Nanobody replacements against an actinomycete thioredoxin family protein

An arginine on a strand of the target was the most distinctive residue of the site, offering both a positive charge and a long stem for other side chains to lie against. The target was a thioredoxin family protein from Actinomycetota, possibly a single domain of it, and the binder was a nanobody. All structures and outcomes here were computed, so each gain or loss reflects a modelled interface and not a laboratory measurement.

Target sequence: MRITILTQASCHACDQAKLVLSRLAADYSFRVETIGLDTDEGRALAARNGVMFAPGVLIDGVMFSYGRLSEKRLRRHLSRSAVDTPGQPGPDRRRPSAAAHHNELHK

Starting nanobody: EVQLVESGGGLVQAGGSLRLSCAASGSSTSTAVMRWYRQAPGKQRELVASIDFFGITKYVDSVKGRFTISRDNAENTLYLQMNSLKPEDTAVYYCWDKGYDLGGRDYWGQGTQVTVSS

Modelled complex:
Amino acid sequence: MRITILTQASCHACDQAKLVLSRLAADYSFRVETIGLDTDEGRALAARNGVMFAPGVLIDGVMFSYGRLSEKRLRRHLSRSAVDTPGQPGPDRRRPSAAAHHNELHK
Amino acid sequence: EVQLVESGGGLVQAGGSLRLSCAASGSSTSTAVMRWYRQAPGKQRELVASIDFFGITKYVDSVKGRFTISRDNAENTLYLQMNSLKPEDTAVYYCWDKGYDLGGRDYWGQGTQVTVSS
């Protein structure tokens, strides 16, 4: 799974979306590509997907959201993708296996 | 296929410095969550440092202020700068890349030995 974030400078909502993605990376496996809205590629993707303001978020090239990224909505989407994987159980939601190491990782 | 190769380990006196490198291939370091782990003889492998796809870093408390995780995306390489080394830092150091498919495997390097003498 590849998540594309369309960003611009001096963008509080972009900074918040990055924090959302960083938190979700603890529980889910995905790659993140960052594309600036000041590039030809970023402008084309924004226009094609109807991104009215930053950030734009695409999942595997498909429009997911623009503006404020909802952690709850994205987590729900990622959880459905994990459950729908053939022959694989969904992620363990009781306590992530990394929770026991949480204090060792922080700060 | 992601492959990770560590280098830069060796023998160093306490208070010294080393810089570990992890050359990645088969994926871009700029899009990954990557980490350094270490394993001392007779101990469990432990997390040392983590960097995500936005450059947000985290460290285990025992190395904060001494170790710095970084990467060079143009060279597709992860680094660990280790300063003020102590004998208790002696371990095999491993590079780690989080897999990007659901239920996929994590990727591990073969490790590089760091030995800190008093």

Residues were numbered sequentially along each chain, without an antibody numbering scheme. The arginine was target R31. In the starting model it formed a salt bridge with binder D97 and a hydrogen bond with binder S27, and binder T31 and Y100 lay against it. Nearby, binder F53 and F54 covered a largely hydrophobic patch around target L21 and V32. Each round was compared with the parent, meaning the best design up to that point.

Round 1 tried D52E/F53I in CDR2, a large predicted loss. Binder D52 had hydrogen-bonded to target S22, while F53 rested on target L21, A25, F30 and V32. The variant could not be placed reliably. A longer acid may have overshot the serine, or isoleucine may have covered the patch less well than a flat ring.

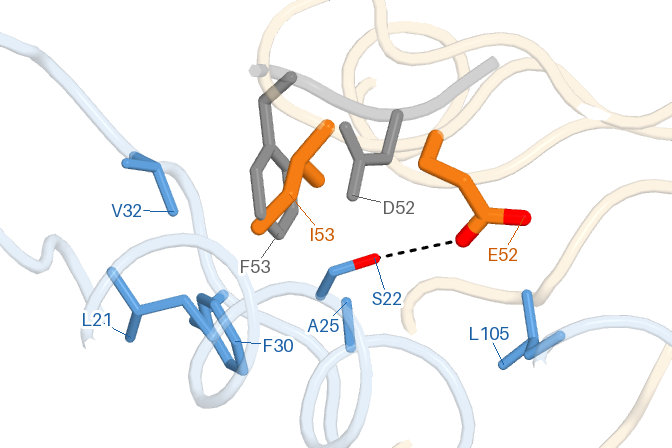
D52E/F53I near target L21, S22, A25, F30 and V32, with old side chains gray, new ones orange and target residues blue. Here and below, any dashes link polar atoms that lie close in one sampled model; the discussion ignores those that don't recur across predictions.

In round 2, T31S/G103Y was expected to hurt badly. Binder T31, in CDR1, had leaned on target R31 and V32 and made a backbone-to-backbone hydrogen bond with V32. Binder G103, in CDR3, had no lasting contact. Serine removed a methyl group and tyrosine added bulk to the loop, but with no dependable pose neither could be singled out.

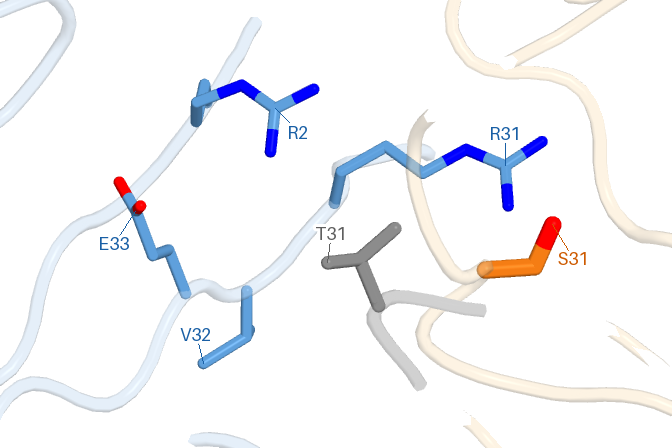
T31S beside target R31, V32 and E33, with the variant laid onto the parent's pose.

T31S/K98Q, in round 3, also brought a large predicted loss. Along with trimming the threonine, it took the charge off a CDR3 side chain that had lain against target S29. The binding mode became uncertain, leaving no new contacts to explain the result.

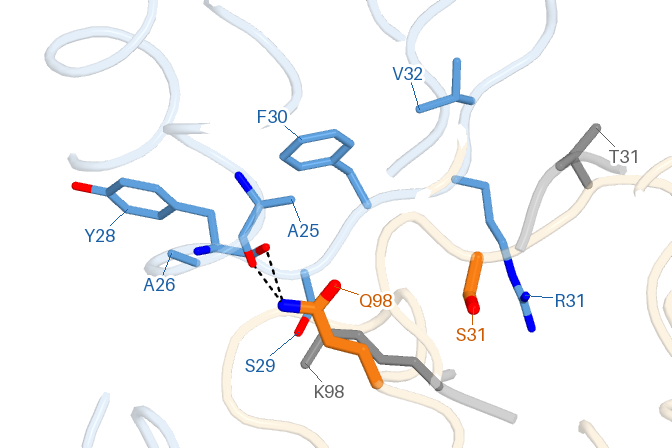
T31S/K98Q with target A25, Y28, S29, R31 and V32.

Round 4 made D97S/D101Y, and the predicted loss was again large. Binder D101 had only grazed target S29, whereas D97 had supplied the salt bridge to target R31. No clear pose emerged. Losing the charge pair was a plausible cause, although the variant also traded a second acid for a bulky ring.

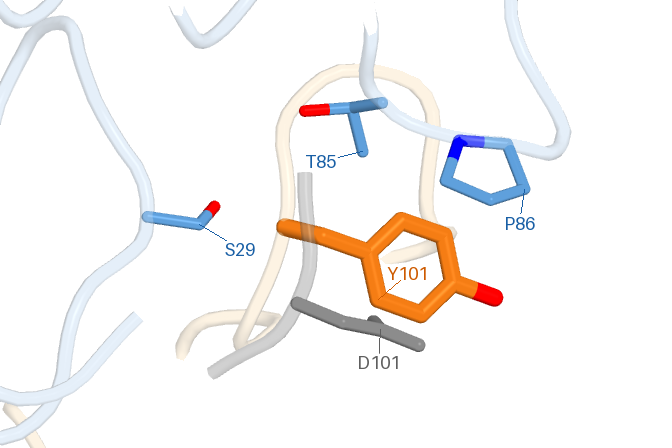
D101Y near target S29, T85 and P86.

D97T/L102F followed in round 5 and was expected to hurt severely. Threonine, like serine, could not form a salt bridge with target R31, and phenylalanine enlarged a side chain that had rested on target S81 and A82. The model found no settled arrangement. This and the previous round pointed toward keeping an acid at binder 97, though neither changed it alone.

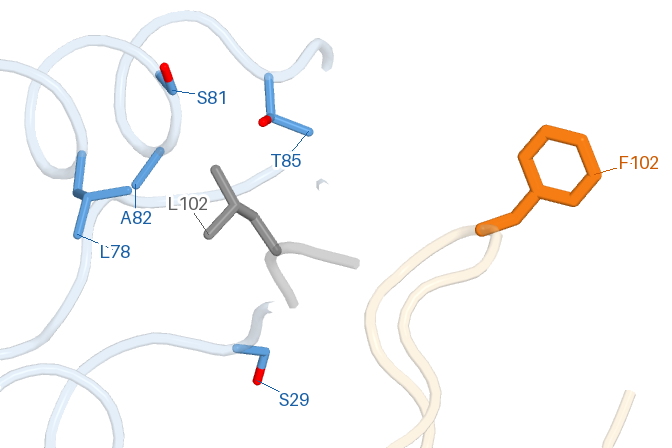
L102F near target L78, S81 and A82, with the variant laid onto the parent's pose.

For T31S/L102V in round 6, the outcome was a large predicted loss. Each replacement shortened a contacting side chain, the first beside target R31 and V32, the second beside target S81 and A82. The resulting complex was too uncertain to show whether either shortening mattered.

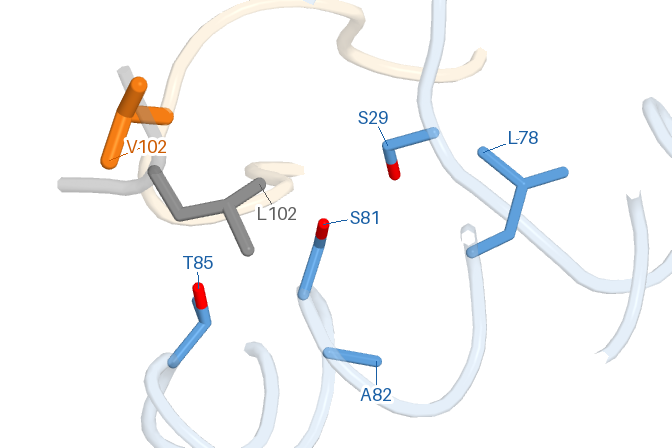
L102V with target S29, L78, S81 and A82.

Round 7 changed two CDR1 neighbours, S30R/T31S, which was expected to hurt greatly. Binder S30 had only brushed target V32, and the variant had no trustworthy placement. A new positive charge near target R31 could have been unfavorable, but every pair containing T31S had so far fared as poorly.

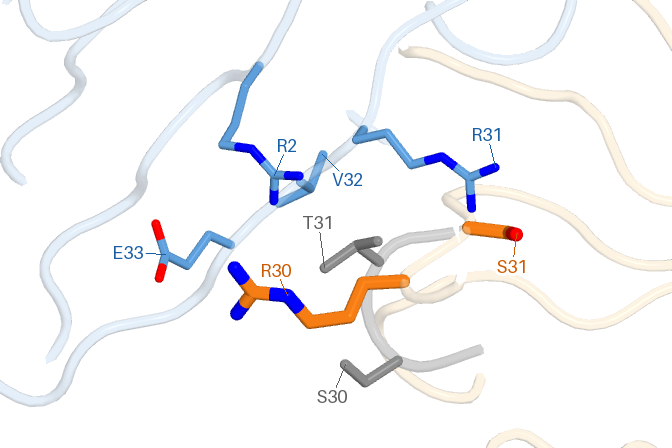
S30R/T31S near target R2, R31, V32 and E33, with the variant laid onto the parent's pose.

Round 8 combined S28D/L102V for a large predicted gain. The pose shifted, and binder position 28, which had hardly reached target R31, now made a hydrogen bond to it involving the backbone. V102 gave up the leucine's contact with target S81 and A82 and only skimmed target M1. An acid near the arginine may have suited the local charge, although no salt bridge formed between them. Set against round 6, the result showed that the outcome with L102V depended on its partner. Both replacements entered the parent.

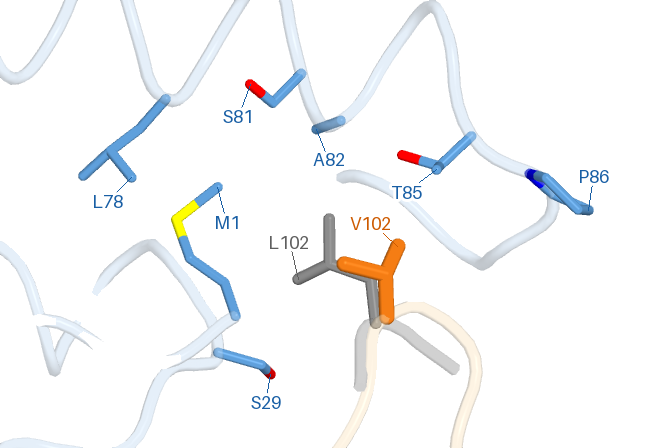
L102V with target M1, S81 and A82.

In round 9, F53W/F54P produced a large predicted loss. Binder F54 had lain across target I5, K18, L21 and V32, next to F53 on the same patch. No convincing pose remained. Proline removed a ring and restricted the CDR2 backbone, while tryptophan demanded more room, and either might have spoiled the fit.

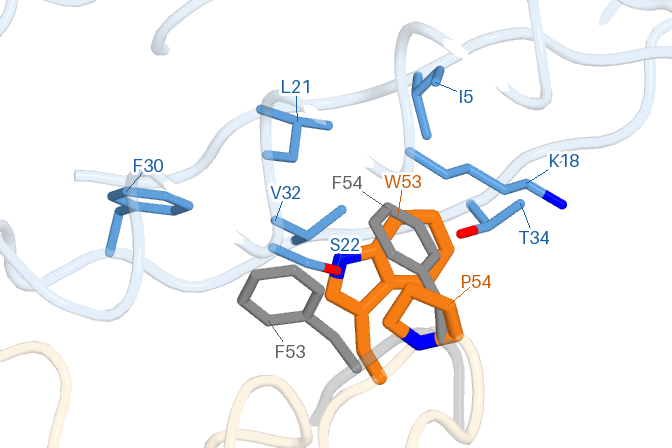
F53W/F54P against target I5, K18, L21, F30 and V32, with the variant laid onto the parent's pose.

R35Q/F53L, tried in round 10, was expected to hurt substantially. Binder R35 had no consistent target contact, so suspicion fell on the ring removed from target L21, A25, F30 and V32. The variant's position could not be established. Isoleucine, tryptophan and leucine at binder 53 had now all accompanied large losses, suggesting a preference for phenylalanine's shape, though each came with a second replacement.

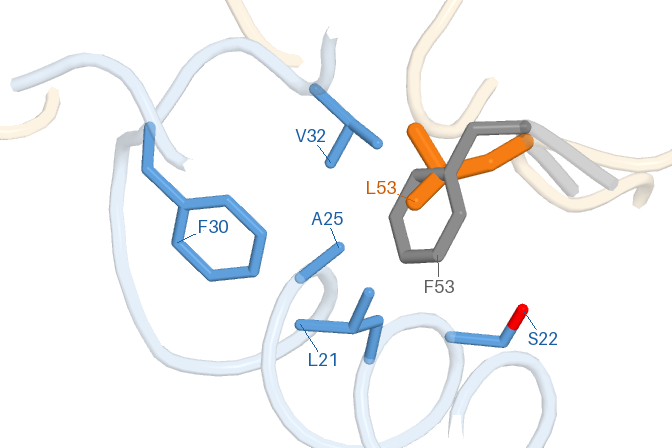
F53L with target L21, A25, F30 and V32.

Round 11 tested T31S/K58D, a plain predicted loss. In a shifted pose, binder S31 kept its hydrogen bond and side-chain contact with target R31, as well as the backbone bond to V32, but lacked the threonine's packing against target V32 and E33. Binder 58, in CDR2, made no stable contact as either lysine or aspartate. The reduced packing may have contributed, but the contacts said nothing about the charge reversal.

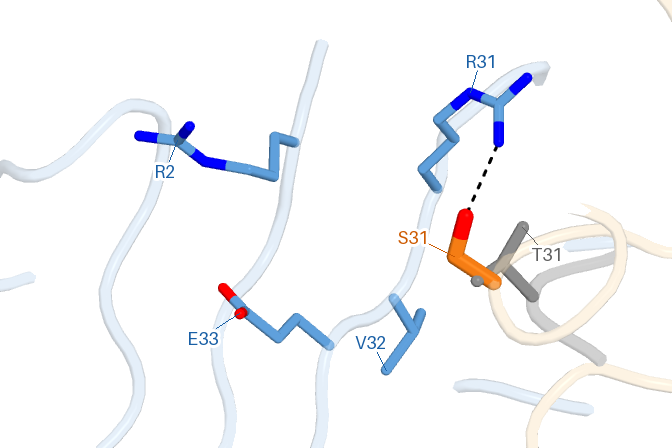
T31S beside target R31, V32 and E33.

With V33L/K98Q, round 12 gave a plain predicted gain. Binder K98 had simply rested on target S29. Q98 kept that contact and added hydrogen bonds to the backbone of target A25 and Y28, plus a backbone hydrogen bond with S29. A neutral amide, able to both donate and accept, plausibly suited this turn from helix into loop. Binder L33, like the valine, only just reached target A25, and as the pose moved, binder F54 lost contact with target I5. The pair was carried forward, with the credit undivided.

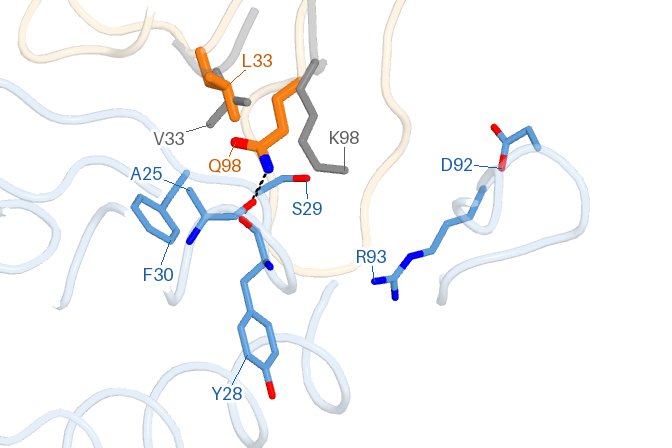
V33L/K98Q with target A25, Y28, S29 and F30.

Round 13, L33H/G103K, was expected to hurt considerably. Binder H33 remained at the fringe of target A25. K103 settled against target A82, which the glycine had only brushed, and binder D28 gained a salt bridge with target R2. However, the pose shifted, drawing binder T31 off target R31 and V32 and binder F53 off target L21. The new contacts apparently did not compensate for losses at the centre.

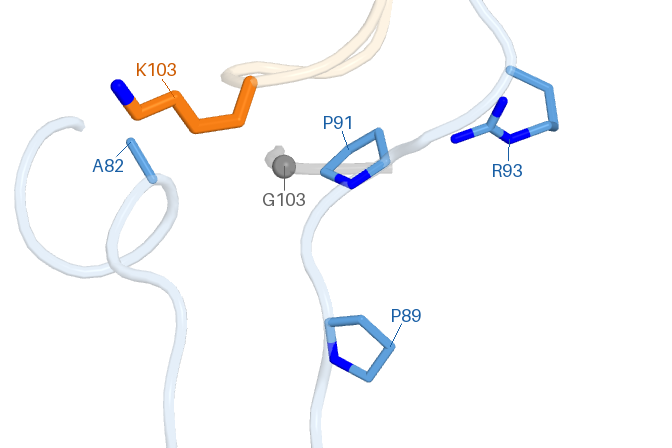
G103K near target A82, P89 and R93.

A large predicted loss came from T31S/Q98K in round 14. The restored lysine lay against target Y28 and S29 and kept the backbone bond with S29, but lost the bonds to A25 and Y28. Binder S31 left target R31 and V32 and only grazed F30, while binder A32 moved from target R31 to F30 and made a backbone bond there. CDR1 thus seemed to have slipped along the strand. Binder L33 gained contact with target A25, but binder S27 lost its bond to target R31 and F53 again left L21.

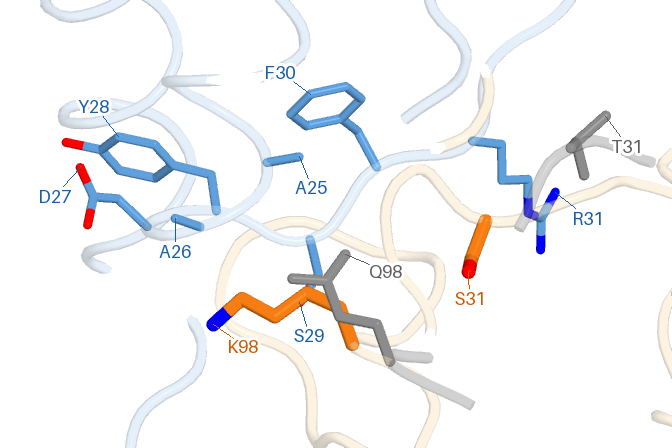
T31S/Q98K with target A25, Y28, S29, F30 and R31.

Round 15 made Q98K/R105K and was likewise expected to hurt badly. Binder 105 had no persistent contact before or after. K98 only skimmed target residues A25 to S29, without the glutamine's hydrogen bonds. In the shifted pose, binder L33 met target A25, but binder V102 lost its backbone bond to target S29 and its contact with L78, and F53 parted from target L21. Both returns to lysine had fared poorly, which suggested that glutamine suited this parent better.

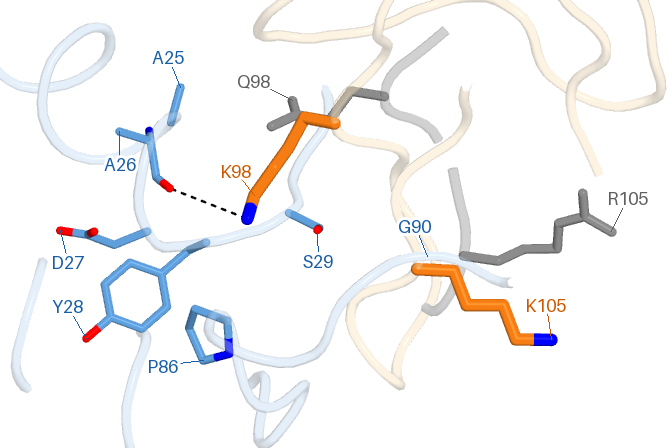
Q98K/R105K with target A25, A26, D27, Y28 and S29.

G99E/G103Q, in round 16, amounted to a large predicted loss. Binder G99 had lightly touched target S29, F30 and R31, and E99 formed a salt bridge with R31, while Q103 held no regular contact. The nanobody took up a different pose altogether. The two glycines may have allowed a CDR3 shape that larger residues could not, and a new charge pair did not rescue the design.

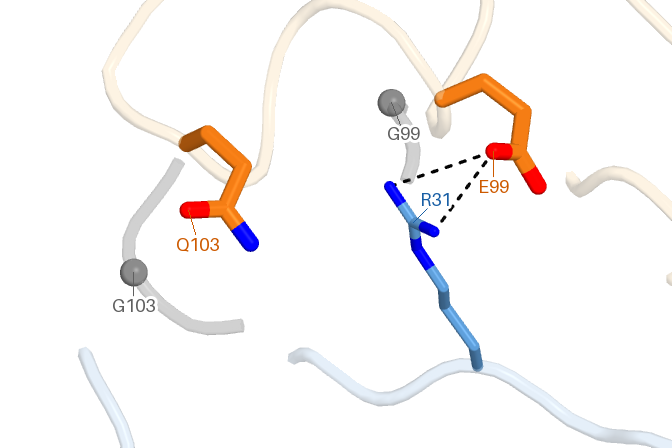
G99E/G103Q with target R31, with the parent laid onto the new pose.

Round 17 tried T31S/R35I, which was expected to help, by a plain margin. Binder S31 hydrogen-bonded to target R31, lay against it and kept the backbone bond to V32, while giving up packing on V32 and E33. I35 lightly touched target A98, where the arginine had made no lasting contact. As the pose shifted, binder D28 regained its backbone bond with target R31, binder L33 met target A25, and framework L47 met target H101. Binder S27 lost its bond to target R31, and Q98 lost those to target A25 and Y28, so these were evidently dispensable. Since T31S had otherwise appeared only in losses, a hydrophobic residue at binder 35 may have made the difference, but R35I was never tested alone. Both replacements were kept.

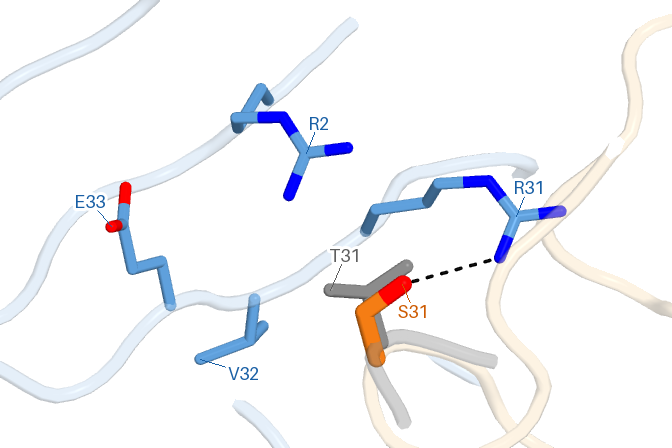
T31S beside target R31, V32 and E33.

That variant was the best overall. It carried S28D/T31S/V33L/R35I/K98Q/L102V and represented a large predicted gain over the start, with a confidently modelled interface.

Final nanobody: EVQLVESGGGLVQAGGSLRLSCAASGSDTSSALMIWYRQAPGKQRELVASIDFFGITKYVDSVKGRFTISRDNAENTLYLQMNSLKPEDTAVYYCWDQGYDVGGRDYWGQGTQVTVSS

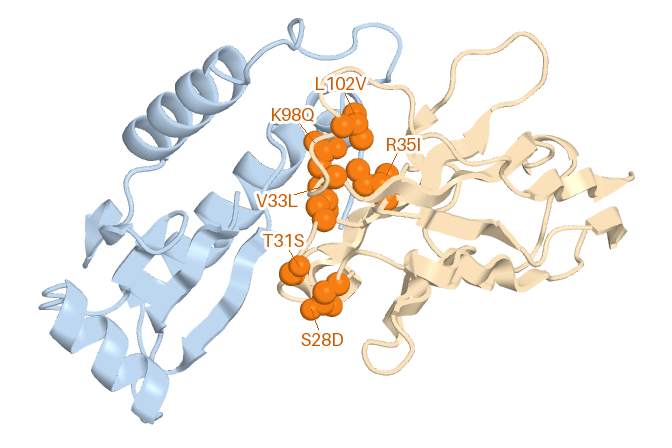
The whole final complex, with the target pale blue, the binder pale orange and side chains that differ from the start as orange spheres.

The predictions favored a binder that surrounded target R31, with an acid at binder 97 for the salt bridge, aspartate at 28, and a small hydroxyl residue at 31 whose backbone paired with target V32. Serine served there only in the design with I35. They also favored phenylalanines at binder 53 and 54 over the patch formed by target I5, K18, L21, A25, F30 and V32, with D52 bonding to target S22, leucine at 33 against target A25 and glutamine at 98 beside target S29. The target's tail added contacts: R95 with binder W96 and W108, P96 with binder Y37 and R45, H101 and L105 with binder L47, and H106 with binder Y59, D61 and K64. Because such a tail may be flexible, these deserved more caution.

Since replacements always came in pairs, the things to avoid were also inferences. The predictions disfavored replacing the CDR2 phenylalanines, neutralizing binder D97, restoring lysine at 98 and putting large side chains in place of G99 and G103. Added salt bridges brought no predicted benefit when the pose changed or the binder pulled away from target L21, R31 and V32.